Substitutions in a nanobody against an Alteromonas DUF3224 protein

The starting design is a nanobody that sits across strands and loops of its target, a DUF3224 domain-containing protein from Alteromonas. All structures and binding outcomes here are computed predictions, with no affinity measurements behind them.

Target sequence: MKKIVGEFDVELNPVEPTFMADDDNTVNRMTISKTYKGELSASGKGEMLSVVTPVQGSAGYVAMEIIKGSVEGKTGAFVVQHSGIMGPSGEALNIPIIPNSGSGELSGIVGSMQIKVNNGKHYYELEYGLQEPD

Starting nanobody: QVQLVESGGGLVQAGGSLRLSCAASGFTVSDSDPAWYRQAPGKEREWVAAIHYFFGVTRYADSVKGRFTISRDNAKNTVYLQMNSLKPEDTAVYYCNVLHLDENGKTHEYWGQGTQVTVSA

Here is the predicted structure of the unmutated complex.
């Protein structure tokens, strides 16, 4: 497994959710558009569904994101699934690569991503390997 | 050291407007969850508005929806509360609150000292 790090830009655009909470929770649905820079040089496109609670910082989300471009010079695409829980005591995010979602030179890609925000900048860490498909 | 300093409070007639500012130092607002709270005399502190740093979603208490707007200016490291159509029941000390995610991914909570808003009939 290899680790690569870099920056990304992200744009989240709201779309109308198909349901609402009856209480003070706020349901949001957003499109995801990302530009990954560095050794992951790719675009990310997807959607997320989230709930922001009345407690400041407390929220959860799920998302699907298709990443298309290159990983250390290998060209193709793959899909990540996001789940995240955030709150006053910190956050837990899981962003695995969906097995068998790789295409092109990225066929057989496995691994996971971490993301961090520091001083207004978004950083990724992609841990990945290439496996023979079953 | 981390500080939050509120300003912009004062006396205003009903129907008027005020803009509160919360200047932050010692951390970056853009990766933080800012909020405004208020406390009227003899009452518990209540939440007014918030921004979630990750989603950029703004939320408001029902009593202020459509009248108040929370925003931030990352270049000035400042959070704002624009208060329009003010009512006497908006009279309170207004507090800036921030949940800040540090470089190690740990969340910290900070409060300002408050600024008085008084709305006369």

Numbering runs sequentially along each chain and follows no antibody scheme. The nanobody's CDR2 lays Phe54 and Phe55 against a largely hydrophobic patch around target Tyr61 and Met86, while its Tyr53 and Arg59 hydrogen-bond to target Glu91 and Thr26, respectively. CDR1 meets the target loop at Asn119 and Gly120, and CDR3 touches target Gln56 and Pro88. Each new design is made from the best design so far and compared with it.

What does Glu103Trp do in CDR3? It is predicted to improve binding. The glutamate only grazes target Asn118, whereas tryptophan rests against both Asn118 and Lys116. An uncharged aromatic ring may suit this surface better than a carboxylate does. Trp103 is carried forward.

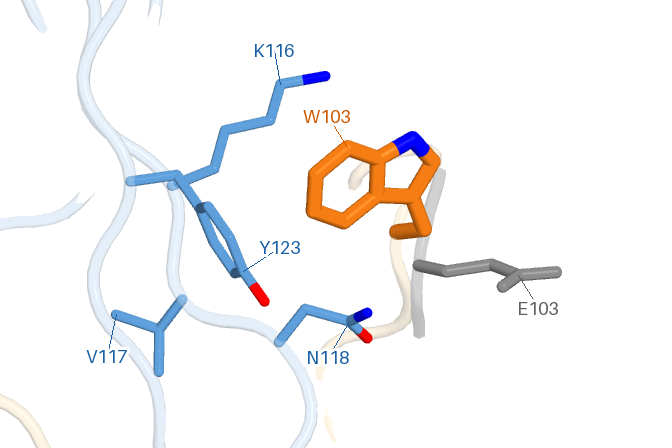
Glu103Trp beside target Lys116, Val117, Asn118 and Tyr123, with the old side chain gray, the new one orange and target residues blue. In every panel, a dashed line is a polar contact in that particular model; the text counts only contacts that most of the models share.

How does Phe55Trp/Arg59Ser in CDR2 fare? The pair is predicted to be severely damaging and is dropped. Phe55 nestles among target Met30, Met48, Ser50, Ala59, Tyr61 and Met86, and Arg59 hydrogen-bonds to target Thr26 and the Asp24 backbone. The variant cannot be placed reliably, so its contacts are unknown. Tryptophan may be too bulky, serine too short, or both.

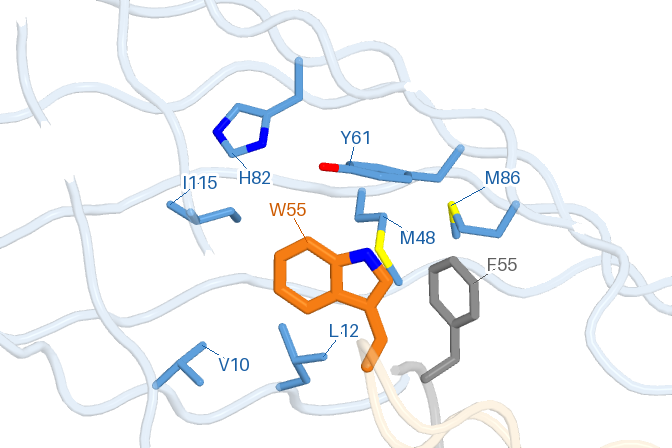
Phe55Trp with target Val10, Leu12, Met48, Tyr61, His82, Met86 and Ile115.

What follows from Asp33Asn/Tyr53Arg, in CDR1 and CDR2? This design is predicted to be advantageous, and both substitutions are kept. Position 33 retains its backbone hydrogen bond to target Gln56 and its contact with Gly57, while Arg53 replaces a hydrogen bond to target Glu91 with a salt bridge. Nanobody Gly105 and Thr107 also gain hydrogen bonds to the target backbone. Charge pairing is a plausible cause, though this design cannot separate the two substitutions.

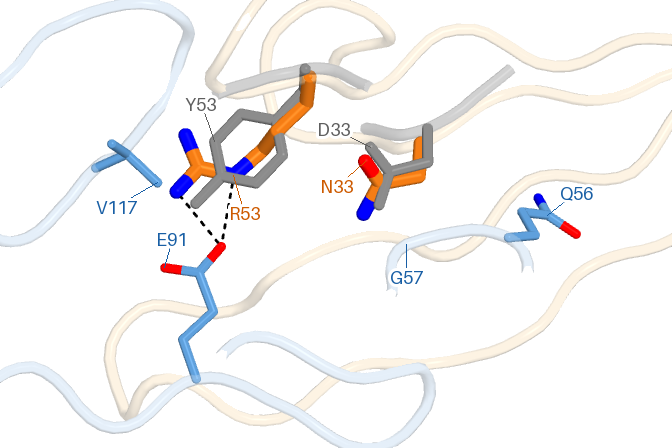
Asp33Asn/Tyr53Arg with target Gln56, Gly57, Glu91 and Val117.

Does Val57Asn in CDR2 make a difference? It is predicted to improve binding and joins the best design so far. Asparagine preserves valine's contact with target Val52 and adds a hydrogen bond to target Asn28, suggesting that an amide suits this partly polar spot. Nearby contacts shift too: nanobody His52 now reaches target Val52, and nanobody Phe54 leaves target Tyr61.

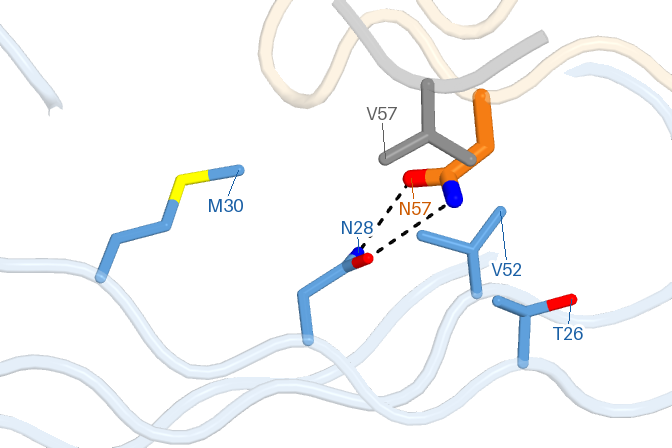
Val57Asn with target Thr26, Asn28, Met30 and Val52.

What happens when Asn33Asp/Trp103Glu restores two starting residues? The reversal is predicted to impair binding, so Asn33 and Trp103 stay. Position 33 makes the same contacts either way. Trp103, however, lies against target Lys116, Asn118 and Tyr123, a surface glutamate hardly reaches, and nanobody Leu101 also loses target Val117. This agrees with the earlier result for Glu103Trp, although the added charge at 33 could contribute.

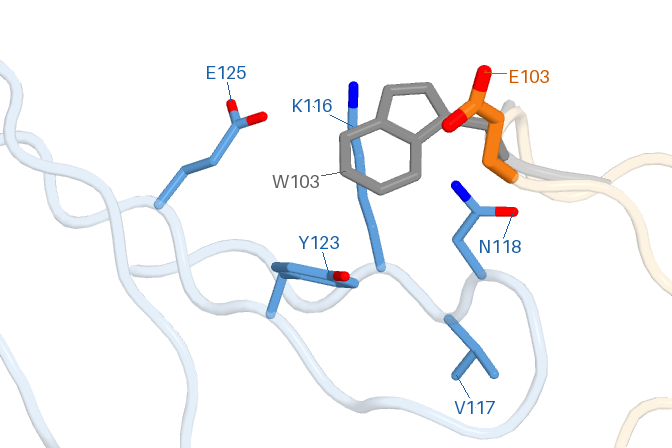
Trp103Glu with target Lys116, Val117, Asn118, Tyr123 and Glu125.

What is the effect of Asp31Thr in CDR1? It is predicted to impair binding greatly and is not kept. Aspartate hydrogen-bonds to the backbone of target Asn119 and Gly120. Threonine touches target Val117 and Gly120 but makes neither bond. The carboxylate probably anchors this loop in a way that simple contact cannot replace.

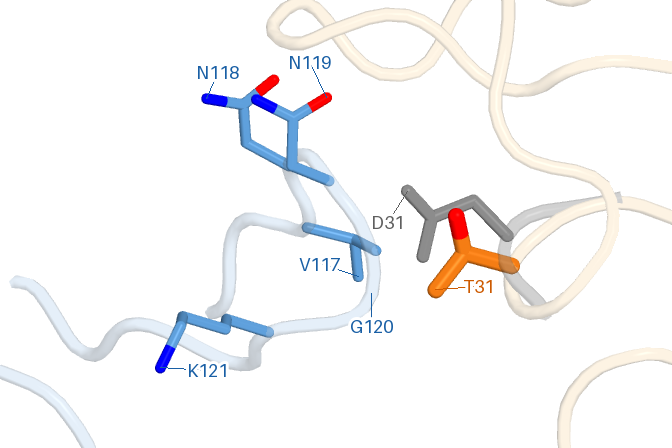
Asp31Thr with target Val117, Asn118, Asn119, Gly120 and Lys121.

How does Phe55Trp/Arg59Ser behave now that Asn33, Arg53 and Asn57 are present? Again it is predicted to be very damaging, and it is discarded. It removes Phe55 from its hydrophobic seat along with an arginine that now also forms a salt bridge with target Asp24. No dependable bound structure emerges, and the blame cannot be divided between the substitutions.

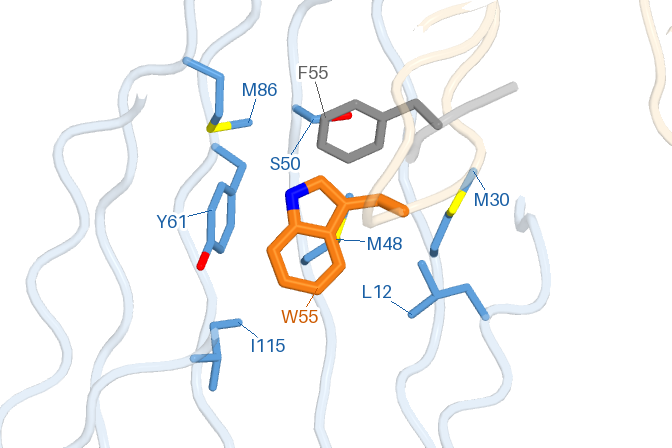
Phe55Trp with target Leu12, Met30, Met48, Ser50, Tyr61, Met86 and Ile115.

Where does Arg53His in CDR2 lead? It is predicted to impair binding sharply, so arginine remains. Histidine still hydrogen-bonds to target Glu91, as the original tyrosine does, but the salt bridge disappears, as does the contact of nanobody Leu101 with target Val117. Histidine is shorter and mostly neutral, so this single substitution supports the idea that position 53 benefits from a long, positive side chain.

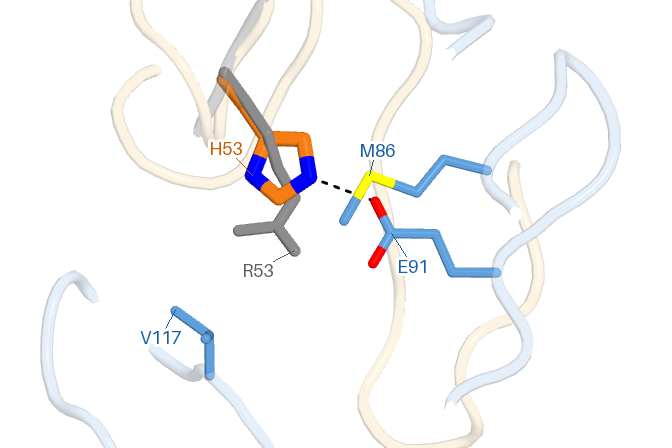
Arg53His with target Met86, Glu91 and Val117.

What about Leu101Asn/Gly105Asp in CDR3? The combination is predicted to be highly damaging and is set aside. Asn101 gains a hydrogen bond to target Glu91, and Asp105 a salt bridge with target Lys116. Lost in exchange are leucine's packing against target Glu91 and Val117 and two backbone-to-backbone hydrogen bonds, from nanobody Gly105 to target Glu91 and from nanobody Thr107 to target Ser89. The new polar contacts apparently cannot make up for the loop's former fit.

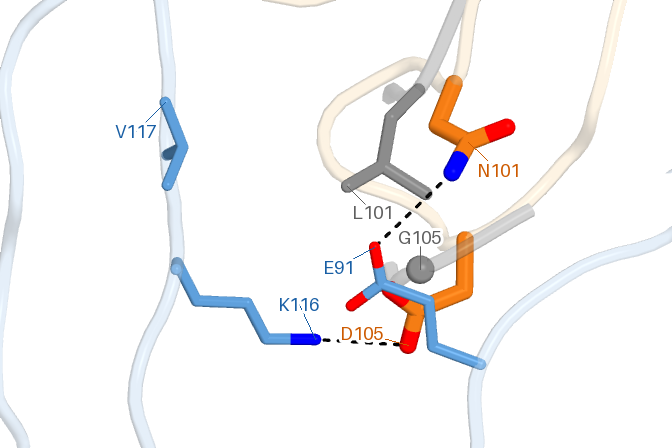
Leu101Asn/Gly105Asp with target Glu91, Lys116 and Val117.

How does Pro34Leu/Arg59Trp, spanning CDR1 and CDR2, turn out? It is predicted to impair binding severely and goes no further. Pro34 only brushes target Gln56, but its rigid ring may shape CDR1. Tryptophan, for its part, lacks the charge that pairs Arg59 with target Asp24. Either explanation is tentative, because the variant's position on the target is uncertain.

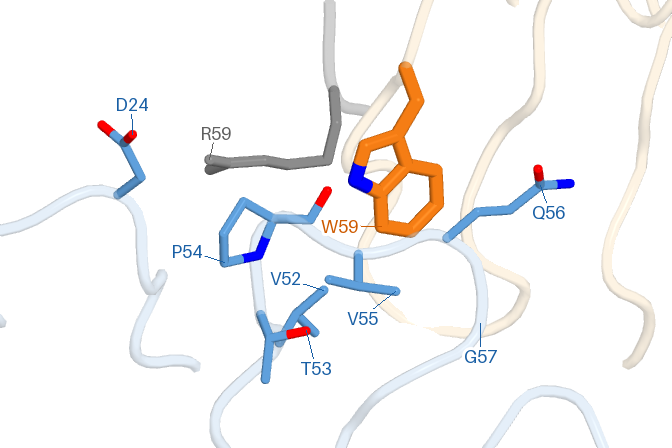
Arg59Trp with target Asp24, Val52, Thr53, Pro54, Val55, Gln56 and Gly57.

What does Arg59Asn do by itself? It is predicted to be strongly damaging, and Arg59 is retained. Asparagine hydrogen-bonds to the backbone of target Thr53 but gives up arginine's bonds to target Asp24 and Thr26 and its packing against Pro54. With position 59 isolated, reach and positive charge look important, which also fits the designs carrying serine or tryptophan there.

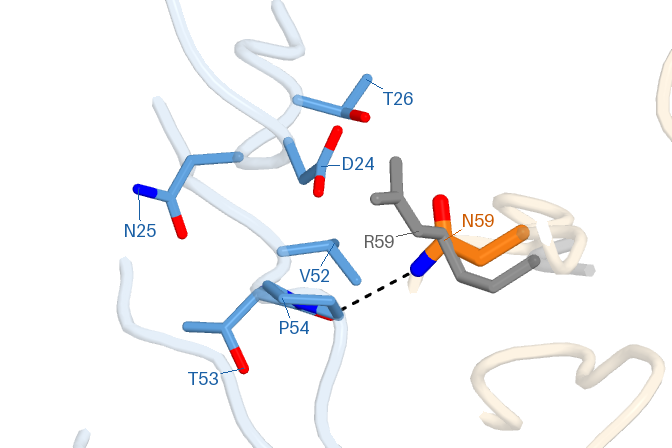
Arg59Asn with target Asp24, Asn25, Thr26, Val52, Thr53 and Pro54.

What comes of Leu101Asn/Asp102Asn in CDR3? This design is predicted to impair binding and is not adopted. Asn101 stays against target Glu91 but loses Val117, while position 102 makes scant contact in either form. Nanobody Trp103 trades target Lys116 for Tyr61 and Met86, and nanobody Asp31 loses its bond to target Gly120. Both designs containing Asn101 fall behind, hinting that leucine's hydrophobic contact matters, though neither tests it alone.

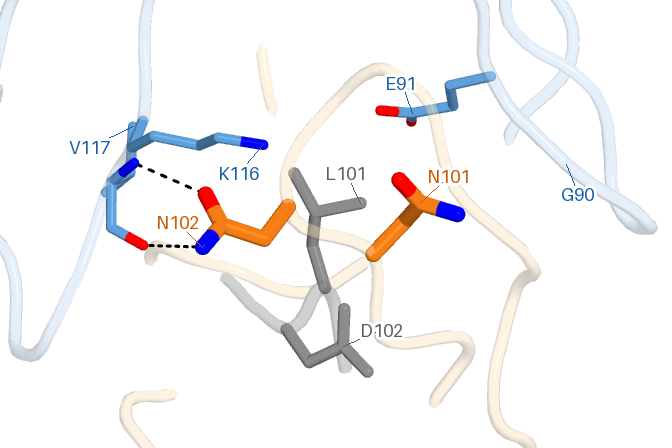
Leu101Asn/Asp102Asn with target Gly90, Glu91, Lys116 and Val117.

How does Trp103Tyr/Thr107Ser in CDR3 compare? It is predicted to be tolerated, with binding about unchanged, and the best design so far stands. Tyrosine only skims target Lys116 and Val117, in place of tryptophan's broader packing. Serine keeps the backbone pairing with target Ser89 but loses Pro88. The contacts do not explain why these losses cost so little. Perhaps a neutral aromatic residue at 103 matters more than its exact packing.

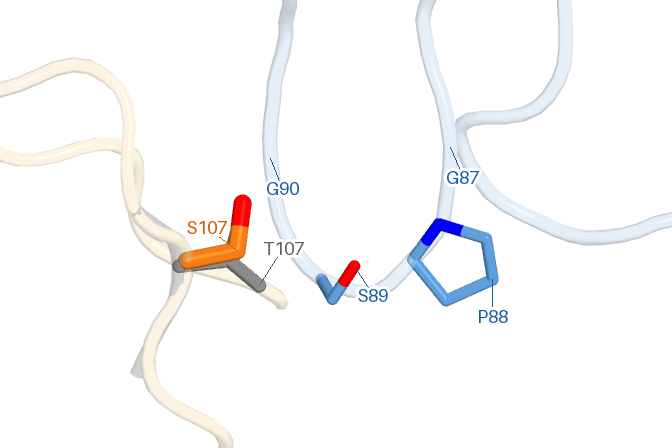
Thr107Ser with target Gly87, Pro88, Ser89 and Gly90.

What happens with Phe55Lys in CDR2? It is predicted to impair binding heavily, so phenylalanine stays. The ring sits among target Met48, Ser50, Val52, Ala59, Tyr61 and Met86, whereas the lysine variant has no trustworthy placement. Losing the ring and bringing a charge into this mostly nonpolar patch are likely both costly.

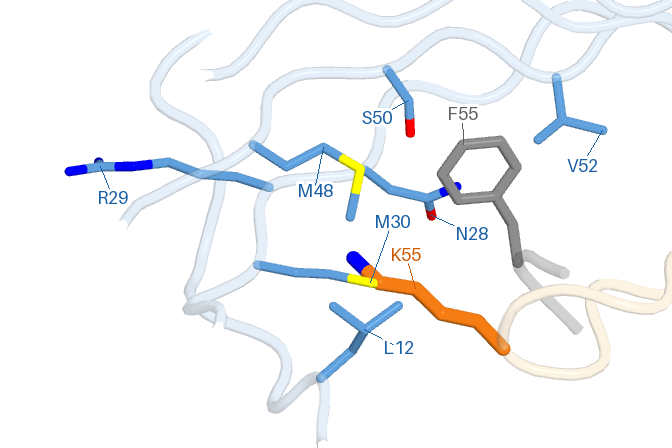
Phe55Lys, laid onto the earlier design's pose, with target Leu12, Asn28, Arg29, Met30, Met48, Ser50 and Val52.

What is the result of Ser30Gln/Phe55Ile, in CDR1 and CDR2? The pair is predicted to be very damaging and is left out. Ser30 scarcely meets target Gly120, while Phe55 is closely surrounded, and the variant yields no reliable complex for comparison. Branched isoleucine, though hydrophobic, may fill the patch less well than a flat ring, but an effect of Gln30 cannot be excluded.

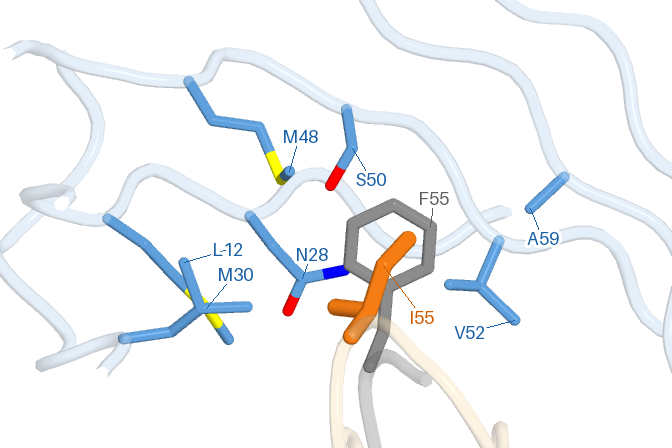
Phe55Ile with target Leu12, Asn28, Met30, Met48, Ser50, Val52 and Ala59.

The best design overall carries Asp33Asn/Tyr53Arg/Val57Asn/Glu103Trp. It is predicted to bind far better than the starting design, and its interface is modelled with confidence.

Final nanobody: QVQLVESGGGLVQAGGSLRLSCAASGFTVSDSNPAWYRQAPGKEREWVAAIHRFFGNTRYADSVKGRFTISRDNAKNTVYLQMNSLKPEDTAVYYCNVLHLDWNGKTHEYWGQGTQVTVSA

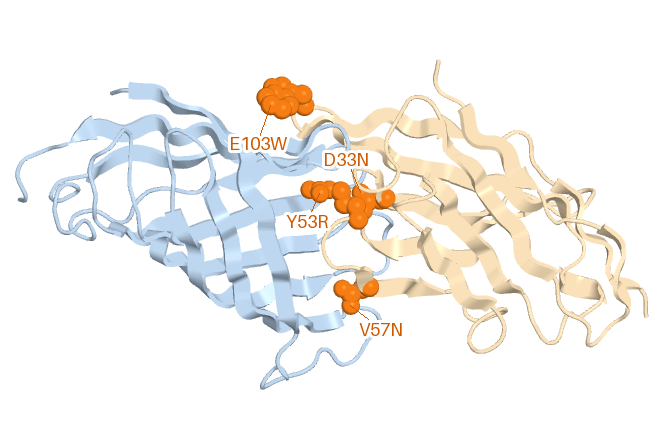
The whole final complex, with the target pale blue, the nanobody pale orange and side chains that differ from the start as orange spheres.

Against this target, the predictions favor a hydrophobic center held by well-placed polar contacts. Binder Phe55 belongs on the patch around target Met48, Tyr61 and Met86, beside Phe54, which is never varied. Long, positive side chains are favored at 53 and 59, where arginines pair with target Glu91 and Asp24. Binder Asp31 grips the target backbone at Asn119 and Gly120, and Asn57 offers an amide to target Asn28. In CDR3, an aromatic residue is favored over glutamate at 103, and Leu101 and Gly105 appear worth keeping, although their evidence, like that for Asn33, comes only from paired substitutions. The predictions argue against a lysine at 55, and less certainly a larger or branched residue there, against shorter neutral replacements for either arginine, and against giving up the bonds that Asp31 makes to the target backbone.